The starting design is a nanobody that sits against the strands of CLDAP_39830, a UPF0102 protein from Chloroflexota, using its CDR3, its CDR2 and part of its framework. All structures and binding outcomes here are computational predictions, and none comes from an assay.

Target sequence: MKTQDSRKQLGRAGEEMAVRALQEAGLTIVTRNWRCQAGEVDIVAQECAPDFVHGGAIRTWLVFVEVRTRRGFAYGAALESITPRKAAKMREVAHHYVQALGWNGPWRIDVVGIQMDVQGRLLSIEHIRHAVGDE

Starting nanobody: DVQLVESGGGLVQAGGSLGLSCAASGTSFNLDLMGWYRQAPGKQREMVATSARRGRTFYADSAKGRFTISRDNAKNTVYLQMNSLKPEDTAVYYCNYIEPLLLGPPEEYWGQGTQVTVSS

Computed backbone of the complex, before any changes:
């Protein structure tokens, strides 16, 4: 019971840190913990950035963010590779949101990795844009 | 209102260099994305380089290695240093900045443009 509560508290702390990092990087938070029949996405945000498929025009990107949080150094970094199955799930959830919103603009999936020490103090935050490719 | 003041265009021989600058003035906006675009005769306007206030930069493939965007945030000014110029770099160069809108196309503000002509 206490271990499960600690994991939930770790996840909440990591998500809050990710929100602040995204906002400091200039992204706007649209919604959090959005669910559909295909799964859940931690954060939906937006960012103005070039769209190189369209000649570098600055567009509003819809950004789906997976937050990954690790405490301590017992296992690899928070930004370990995304499995093909997880990537496919993330794309499926994003497609549901894009369709539900009627979004006609560009969109992408990012990962935010949060590393904490054993006391829960922040060691690093890394934001990987376009972390999941098409397909 | 925010106004963009461009300078630095002109005629230069191929292989030469030219520096452009663009200062934003007016009311207090948070000017995050500023950049340079160009339009050659008969072609669509295309991005050359874009700079975010927090240090991110973006370059078109045609500009990488030859052009450098930089900014002075205290002066709300963006610069484009163009080296190893080629005749195909001949265009009107426009400065812009972007104001975000929630879940919609951003608002774009443009300068009047400055001509860069590269002779062979």
């Amino acid at each position: 019971m206490k271990t499960q509560d600690s994991r939930k508290q770790l996840g909440r702390a990591g998500e809050e840190m990710a929100v602040r990092a995204l906002q400091e990087a200039g992204l706007t938070i649209v919604t959090r913990n959005w669910r559909c029949q295909a799964g859940e996405v931690d954060i939906v945000a937006q960012e103005c950035a070039p769209d190189f498929v369209h000649g570098g025009a600055i567009r509003t990107w819809l950004v789906f963010v997976e937050v990954r949080t690790r405490r301590g150094f017992a296992y690899g970094a928070a930004l370990e590779s995304i499995t093909p199955r997880k990537a496919a799930k993330m794309r499926e959830v994003a497609h549901h949101y894009v369709q539900a919103l009627g979004w006609n603009g560009p969109w992408r999936i990012d990962v935010v990795g949060i590393q904490m020490d054993v006391q829960g103090r922040l060691l690093s935050i890394e934001h990987i844009r376009h972390a999941v490719g098409d397909e | 209102d925010v106004q963009l003041v461009e300078s630095g265009g002109g005629l230069v021989q191929a292989g030469g260099s030219l520096g452009l600058s663009c200062a934003a003035s007016g009311t207090s906006f948070n000017l995050d994305l500023m950049g340079w675009y160009r339009q050659a005769p008969g072609k669509q306007r295309e991005m050359v380089a874009t700079s975010a206030r927090r240090g991110r930069t973006f370059y078109a493939d045609s500009a990488k290695g030859r052009f450098t965007i930089s900014r002075d945030n205290a002066k709300n000014t963006v610069y484009l240093q163009m080296n190893s110029l080629k005749p195909e770099d001949t265009a009107v160069y426009y400065c812009n900045y972007i104001e975000p809108l929630l879940l919609g196309p951003p608002e774009e503000y443009w300068g009047q443009g400055t001509q860069v002509t590269v002779s062979s």

Numbering is sequential along each chain and follows no antibody scheme. In CDR3, the backbone hydrogen-bonds to target Gln46 and Thr60, while Leu103 rests on target Val30, Leu101 and Trp103. Binder Leu33, Pro100 and Pro106 gather around target Cys48. CDR2 reaches target Glu24, Glu47 and Pro50, and framework Tyr37 and Met47 meet target Gly56. Each trial mutates the template, the best design so far, and is compared with it.

What does L33Y+L103F do? Predicted binding is greatly reduced. In the template, Leu33 of CDR1 touches target Cys48, and Leu103 of CDR3 covers the hydrophobic patch around target Val30. The variant has no reliable pose, so crowding by either new ring is only a possibility.

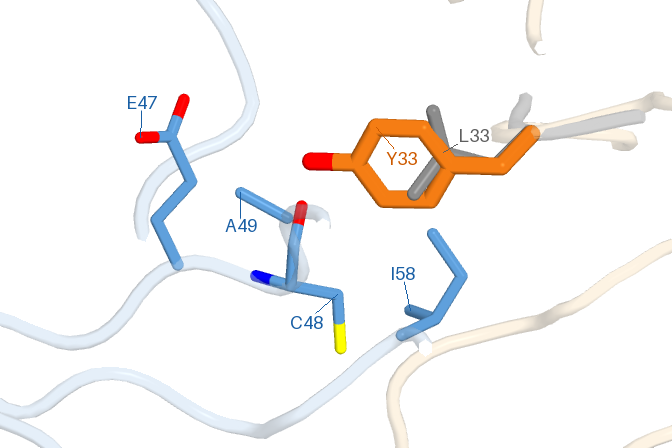
L33Y overlaid on the template's pose near target Cys48 and Ile58, with the old side chain gray, the new one orange and target residues blue. Only one of the repeated predictions is pictured each time, with dashes for its possible hydrogen bonds; the text counts only contacts that most of the models share.

How does P106Y+E108V fare? It underperforms badly in silico. Within CDR3, Pro106 lies against target Cys48, Ile58 and Arg59, whereas Glu108 only grazes that isoleucine. The new contacts are uncertain, but losing proline may cost both a close fit and a restraint on the loop.

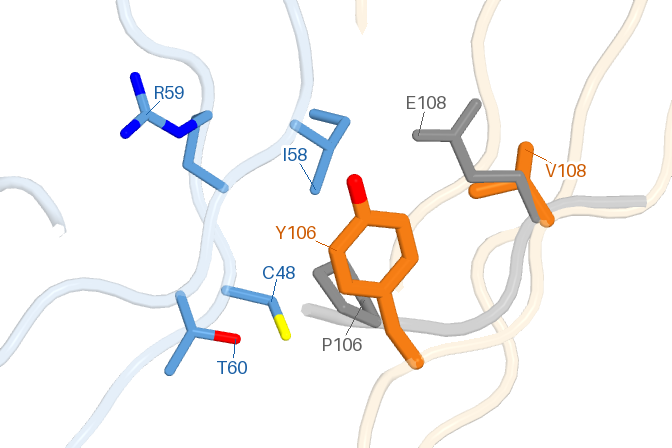
P106Y+E108V overlaid on the template's pose beside target Cys48, Ile58, Arg59 and Thr60.

What follows from R56Y+E108L? The variant is far inferior by the score. It removes Arg56 of CDR2, which forms a salt bridge with target Glu47 despite lying near the like charge of target Arg129. No dependable pose emerges, and the effect cannot be separated from that of replacing binder Glu108.

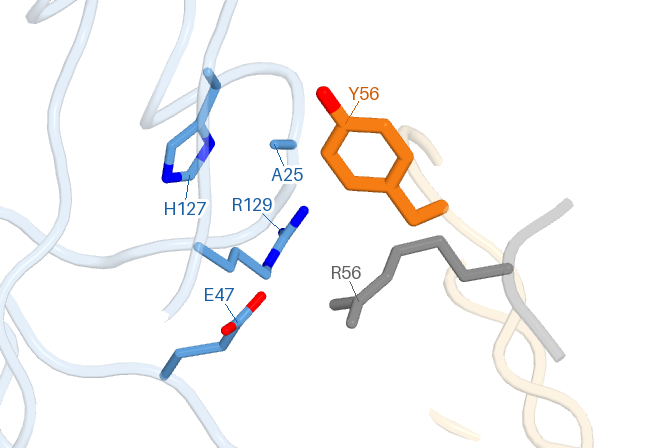
R56Y among target Ala25, Glu47, His127 and Arg129.

What happens with L102F+G104L in CDR3? Predicted binding is improved, and this becomes the template. Binder Leu102 only brushes target Thr28 and Gln46, but Phe102 settles on target Thr28 and Val30. Binder Leu104 keeps the glycine's backbone hydrogen bond to target Thr60, while binder Arg54 stops packing against target Glu24. The broader ring plausibly covers the strand surface better, though neither mutation is tested alone.

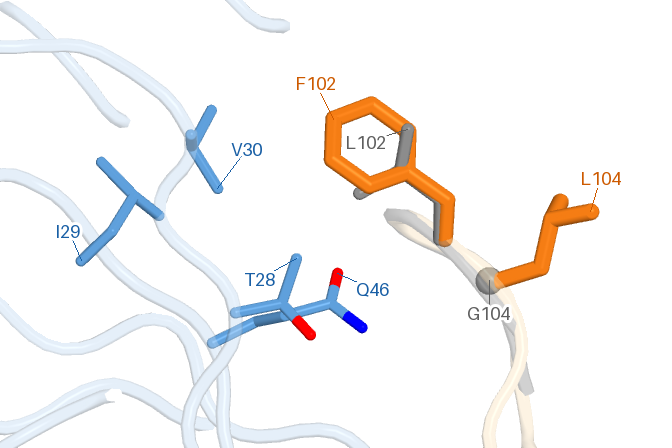
L102F+G104L with target Thr28, Ile29, Val30 and Gln46.

How does L33Y+Y59M compare? It falls far below the template in silico. Binder Leu33 contacts target Cys48, while Tyr59 of CDR2 hardly reaches target Phe52. The variant cannot be placed with confidence, but a second setback with Tyr33 suggests limited room there.

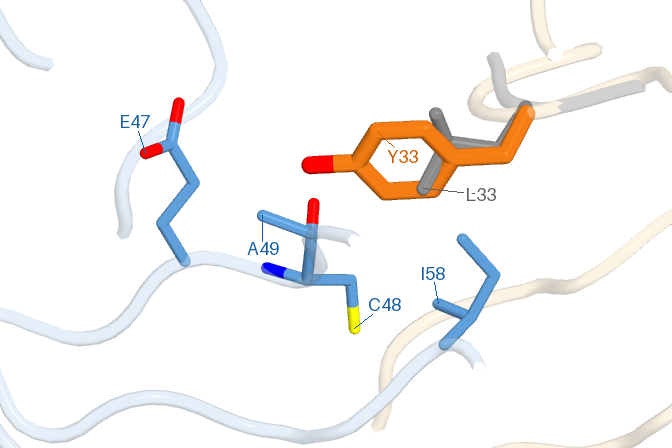
L33Y overlaid on the template's pose near target Glu47, Cys48, Ala49 and Ile58.

What is the effect of L101R+E108H in CDR3? The pair is superior by the score and is carried forward. Binder Arg101 retains the leucine's backbone hydrogen bond to target Gln46, and His108 lightly touches target Ile58, where Glu108 has no steady contact in the template. Binder Arg54 packs against target Glu24 again, yet the framework loses hydrogen bonds to target Gly55 and Gly56 and its contact with target Pro50. These contacts do not readily explain the gain.

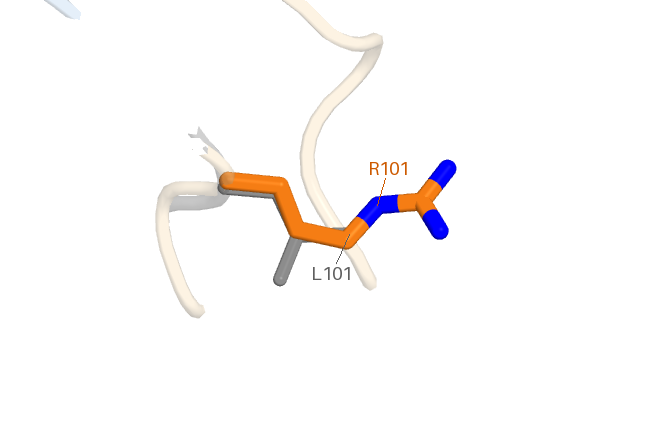
L101R, with no target residue near enough to be drawn.

What comes of P100F+P106W? Predicted binding is sharply reduced. Both CDR3 prolines sit on target Cys48, and Pro106 also meets target Arg59. Large aromatics could overfill this space or change the loop's shape, although there is no trustworthy pose to show either.

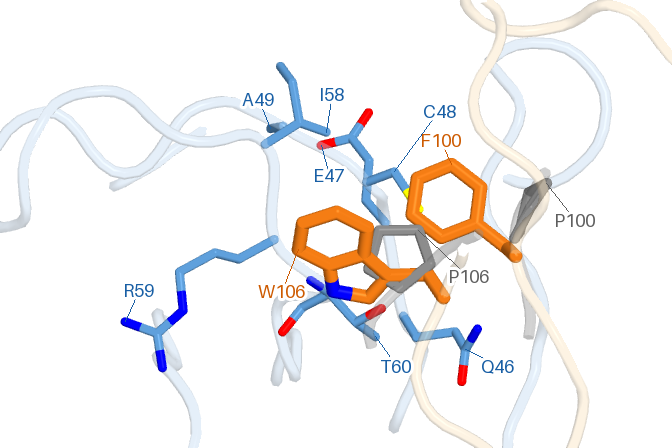
P100F+P106W overlaid on the template's pose around target Cys48, Ile58 and Arg59.

How does the design respond to R56M+F102L? It underperforms in silico. Binder Met56 cannot form the arginine's salt bridge to target Glu47 and only skims target Arg129. Binder Leu102 makes glancing contact where phenylalanine lies firmly on target Thr28 and Val30. Either loss could contribute.

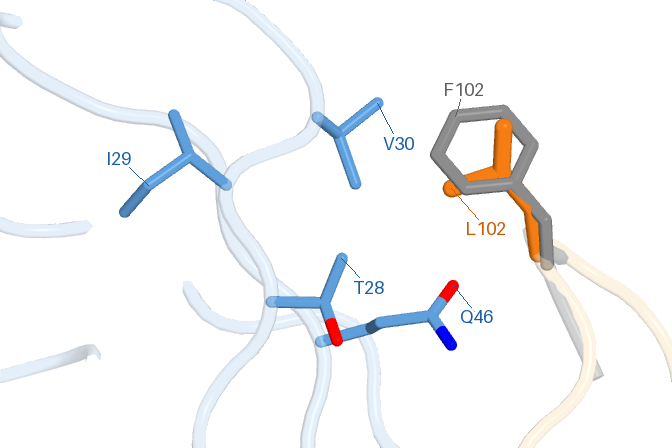
F102L beside target Thr28, Ile29, Val30 and Gln46.

What about L33Q+F58R? By the score, it is markedly inferior. Binder Leu33 and Phe58 offer nonpolar surfaces to target Cys48 and Pro50, respectively. Polar replacements may suit these partners poorly, but their placement is too uncertain to tell.

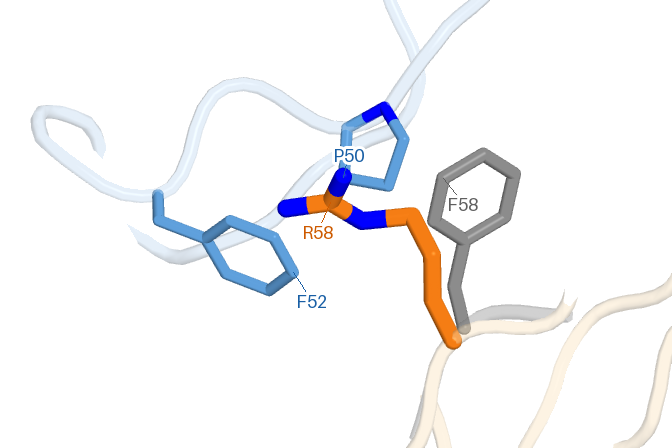
F58R overlaid on the template's pose near target Pro50 and Phe52.

Where does R54A+F58Y in CDR2 lead? It outperforms the template in silico and takes its place. Binder Tyr58 keeps an aromatic ring on target Pro50. Binder Ala54 gives up the arginine's packing and hydrogen bond at target Glu24, leaving only faint contact with that helix, and binder Arg56 loses its salt bridge to target Glu47. The contacts leave the improvement unexplained, but suggest that these polar links are dispensable.

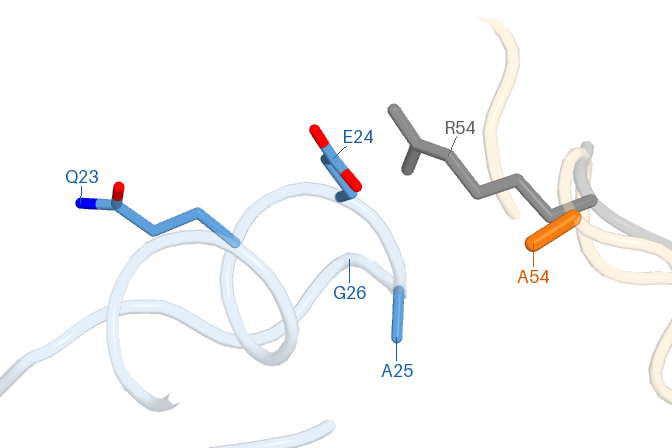
R54A beside target Gln23, Glu24, Ala25 and Gly26.

What does Y58M+P106Y bring? A large reduction in predicted binding follows. The binder loses both the ring that lies on target Pro50 and the proline nestled against target Cys48, Ile58 and Arg59. Both shapes may matter, but the variant yields no credible pose to inspect.

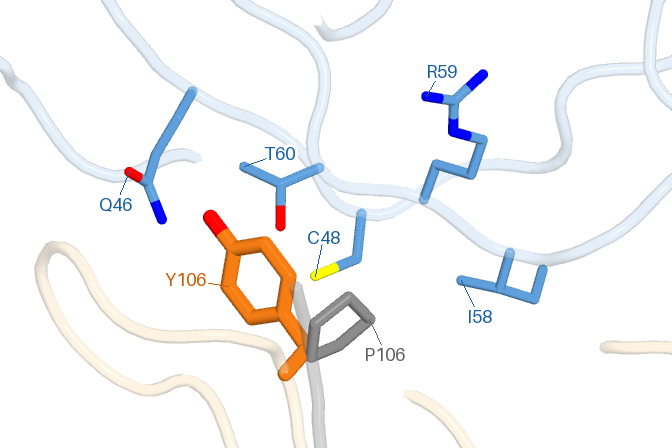
P106Y overlaid on the template's pose near target Cys48, Ile58 and Arg59.

How does R56W+P100I turn out? It is inferior by the score. Binder Trp56 trades the arginine's packing against target Arg129 for light touches on target Ala25, Glu47, Cys48 and Pro50. Binder Ile100 still meets target Cys48, but binder Leu33 no longer does. Binder Tyr58 replaces Met47 against target Phe52, and binder Ala54 gains packing on target Ala25. The rearranged contacts apparently fail to make up for those lost.

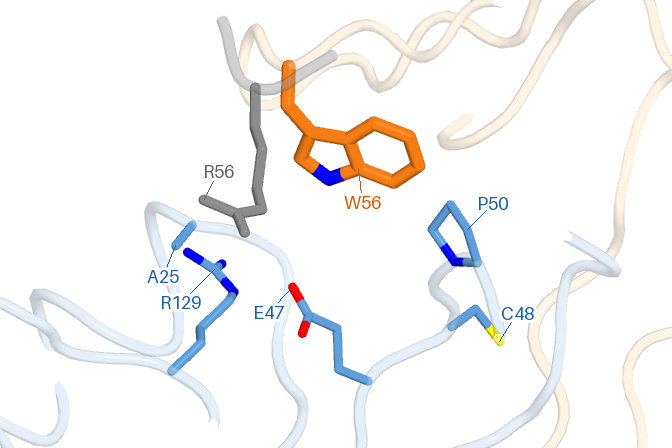
R56W among target Ala25, Glu47, Cys48, Pro50 and Arg129.

What results from Y58M+P105Y? The variant underperforms by a wide margin in silico. In the template, Tyr58 covers target Pro50, while Pro105 of CDR3 scarcely touches target Thr60. The new pose is unresolved. The outcome fits a preference for an aromatic at binder position 58, though the proline may also help shape its loop.

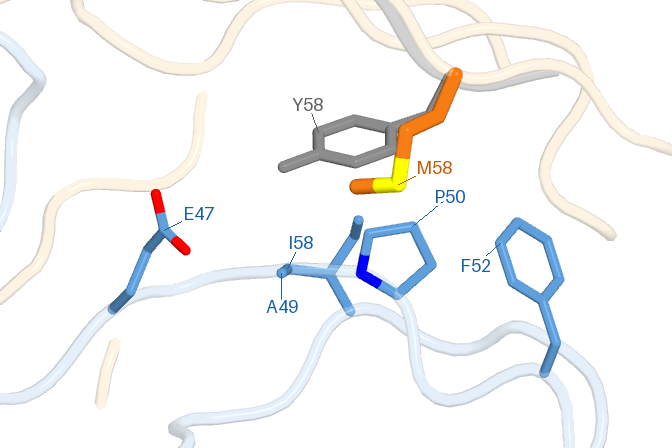
Y58M overlaid on the template's pose near target Pro50 and Phe52.

How does L33F+Y59M perform? Predicted binding is much reduced. Binder Phe33 keeps the leucine's contact with target Cys48 and extends to target Ala49 and Ile58, while binder Ala54 gains packing on target Ala25. Meanwhile, target Phe52 loses its packing with binder Met47 and its slight contact with binder position 59. The larger ring may displace the neighboring framework, a reminder that wider contact at one residue need not help the whole interface.

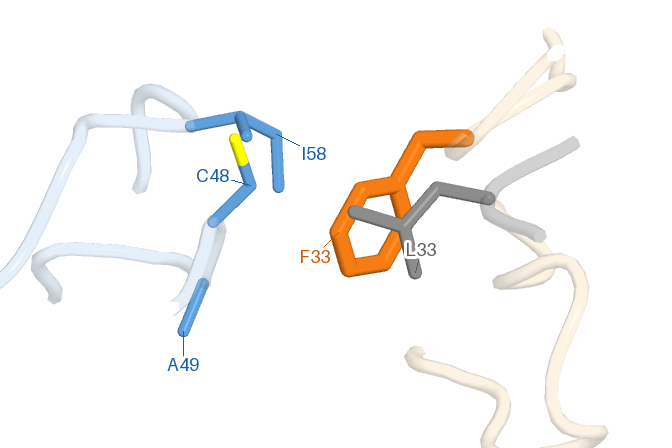
L33F beside target Cys48, Ala49 and Ile58.

What happens with L33E+P106F? The score marks it as far inferior. Binder Leu33 and Pro106 both normally lean on target Cys48, so the mutations bring charge and bulk to a largely nonpolar site. That mismatch remains an inference, since the variant has no reliable placement.

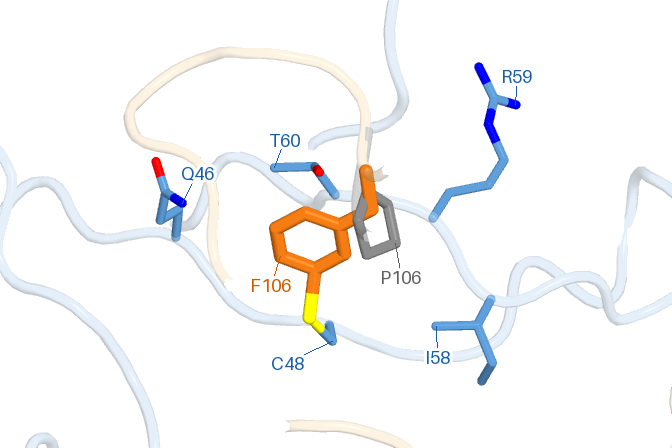
P106F with target Gln46, Cys48, Ile58, Arg59 and Thr60.

What does R101S+P105Q do in CDR3? Predicted binding is reduced. Binder Ser101 preserves the backbone hydrogen bond to target Gln46. Where proline makes only marginal contact, binder Gln105 lies against target Arg59 and Thr60 and hydrogen-bonds to the latter's backbone. Framework Tyr37 and Met47 also gain contacts, but binder Pro106 loses its packing on target Ile58. That loss or a looser loop might outweigh the gains, though the contacts do not settle it.

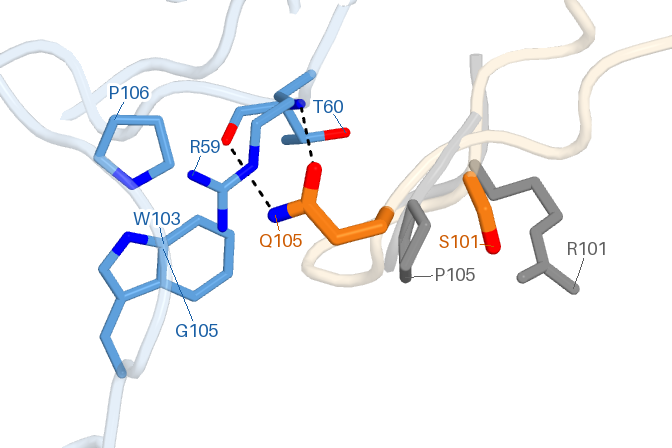
R101S+P105Q with target Arg59, Thr60 and Trp103.

The best design overall carries R54A+F58Y+L101R+L102F+G104L+E108H. It far outperforms the starting nanobody in silico, and its interface is predicted with confidence.

Final nanobody: DVQLVESGGGLVQAGGSLGLSCAASGTSFNLDLMGWYRQAPGKQREMVATSARAGRTYYADSAKGRFTISRDNAKNTVYLQMNSLKPEDTAVYYCNYIEPRFLLPPEHYWGQGTQVTVSS

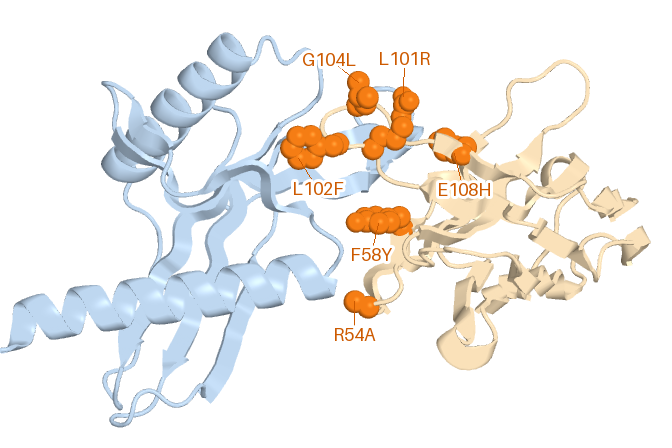
The whole final complex, with the target pale blue, the binder pale orange and side chains that differ from the start shown as orange spheres.

For this target, the predictions favor a CDR3 whose backbone hydrogen-bonds to target Gln46 through positions 101 and 103, and to target Thr60 through position 104. Beside these bonds they favor hydrophobic cover, with binder Phe102 over target Thr28 and Val30, and binder Leu103 on target Val30, Leu101 and Trp103. Compact nonpolar residues, namely binder Leu33, Pro100 and Pro106, suit the area around target Cys48. Phenylalanine or tyrosine at binder position 58 suits target Pro50, while binder Met47 and Ile98 cover target Phe52 and Ile58. Arginine remains preferred at binder position 56 even without its salt bridge, whereas position 54 can be small.

The predictions argue against aromatic or polar replacements for binder Leu33, against exchanging the CDR3 prolines for larger residues, and against removing the ring at binder position 58. Because every mutation is tested with a partner, these preferences are inferred from patterns across trials.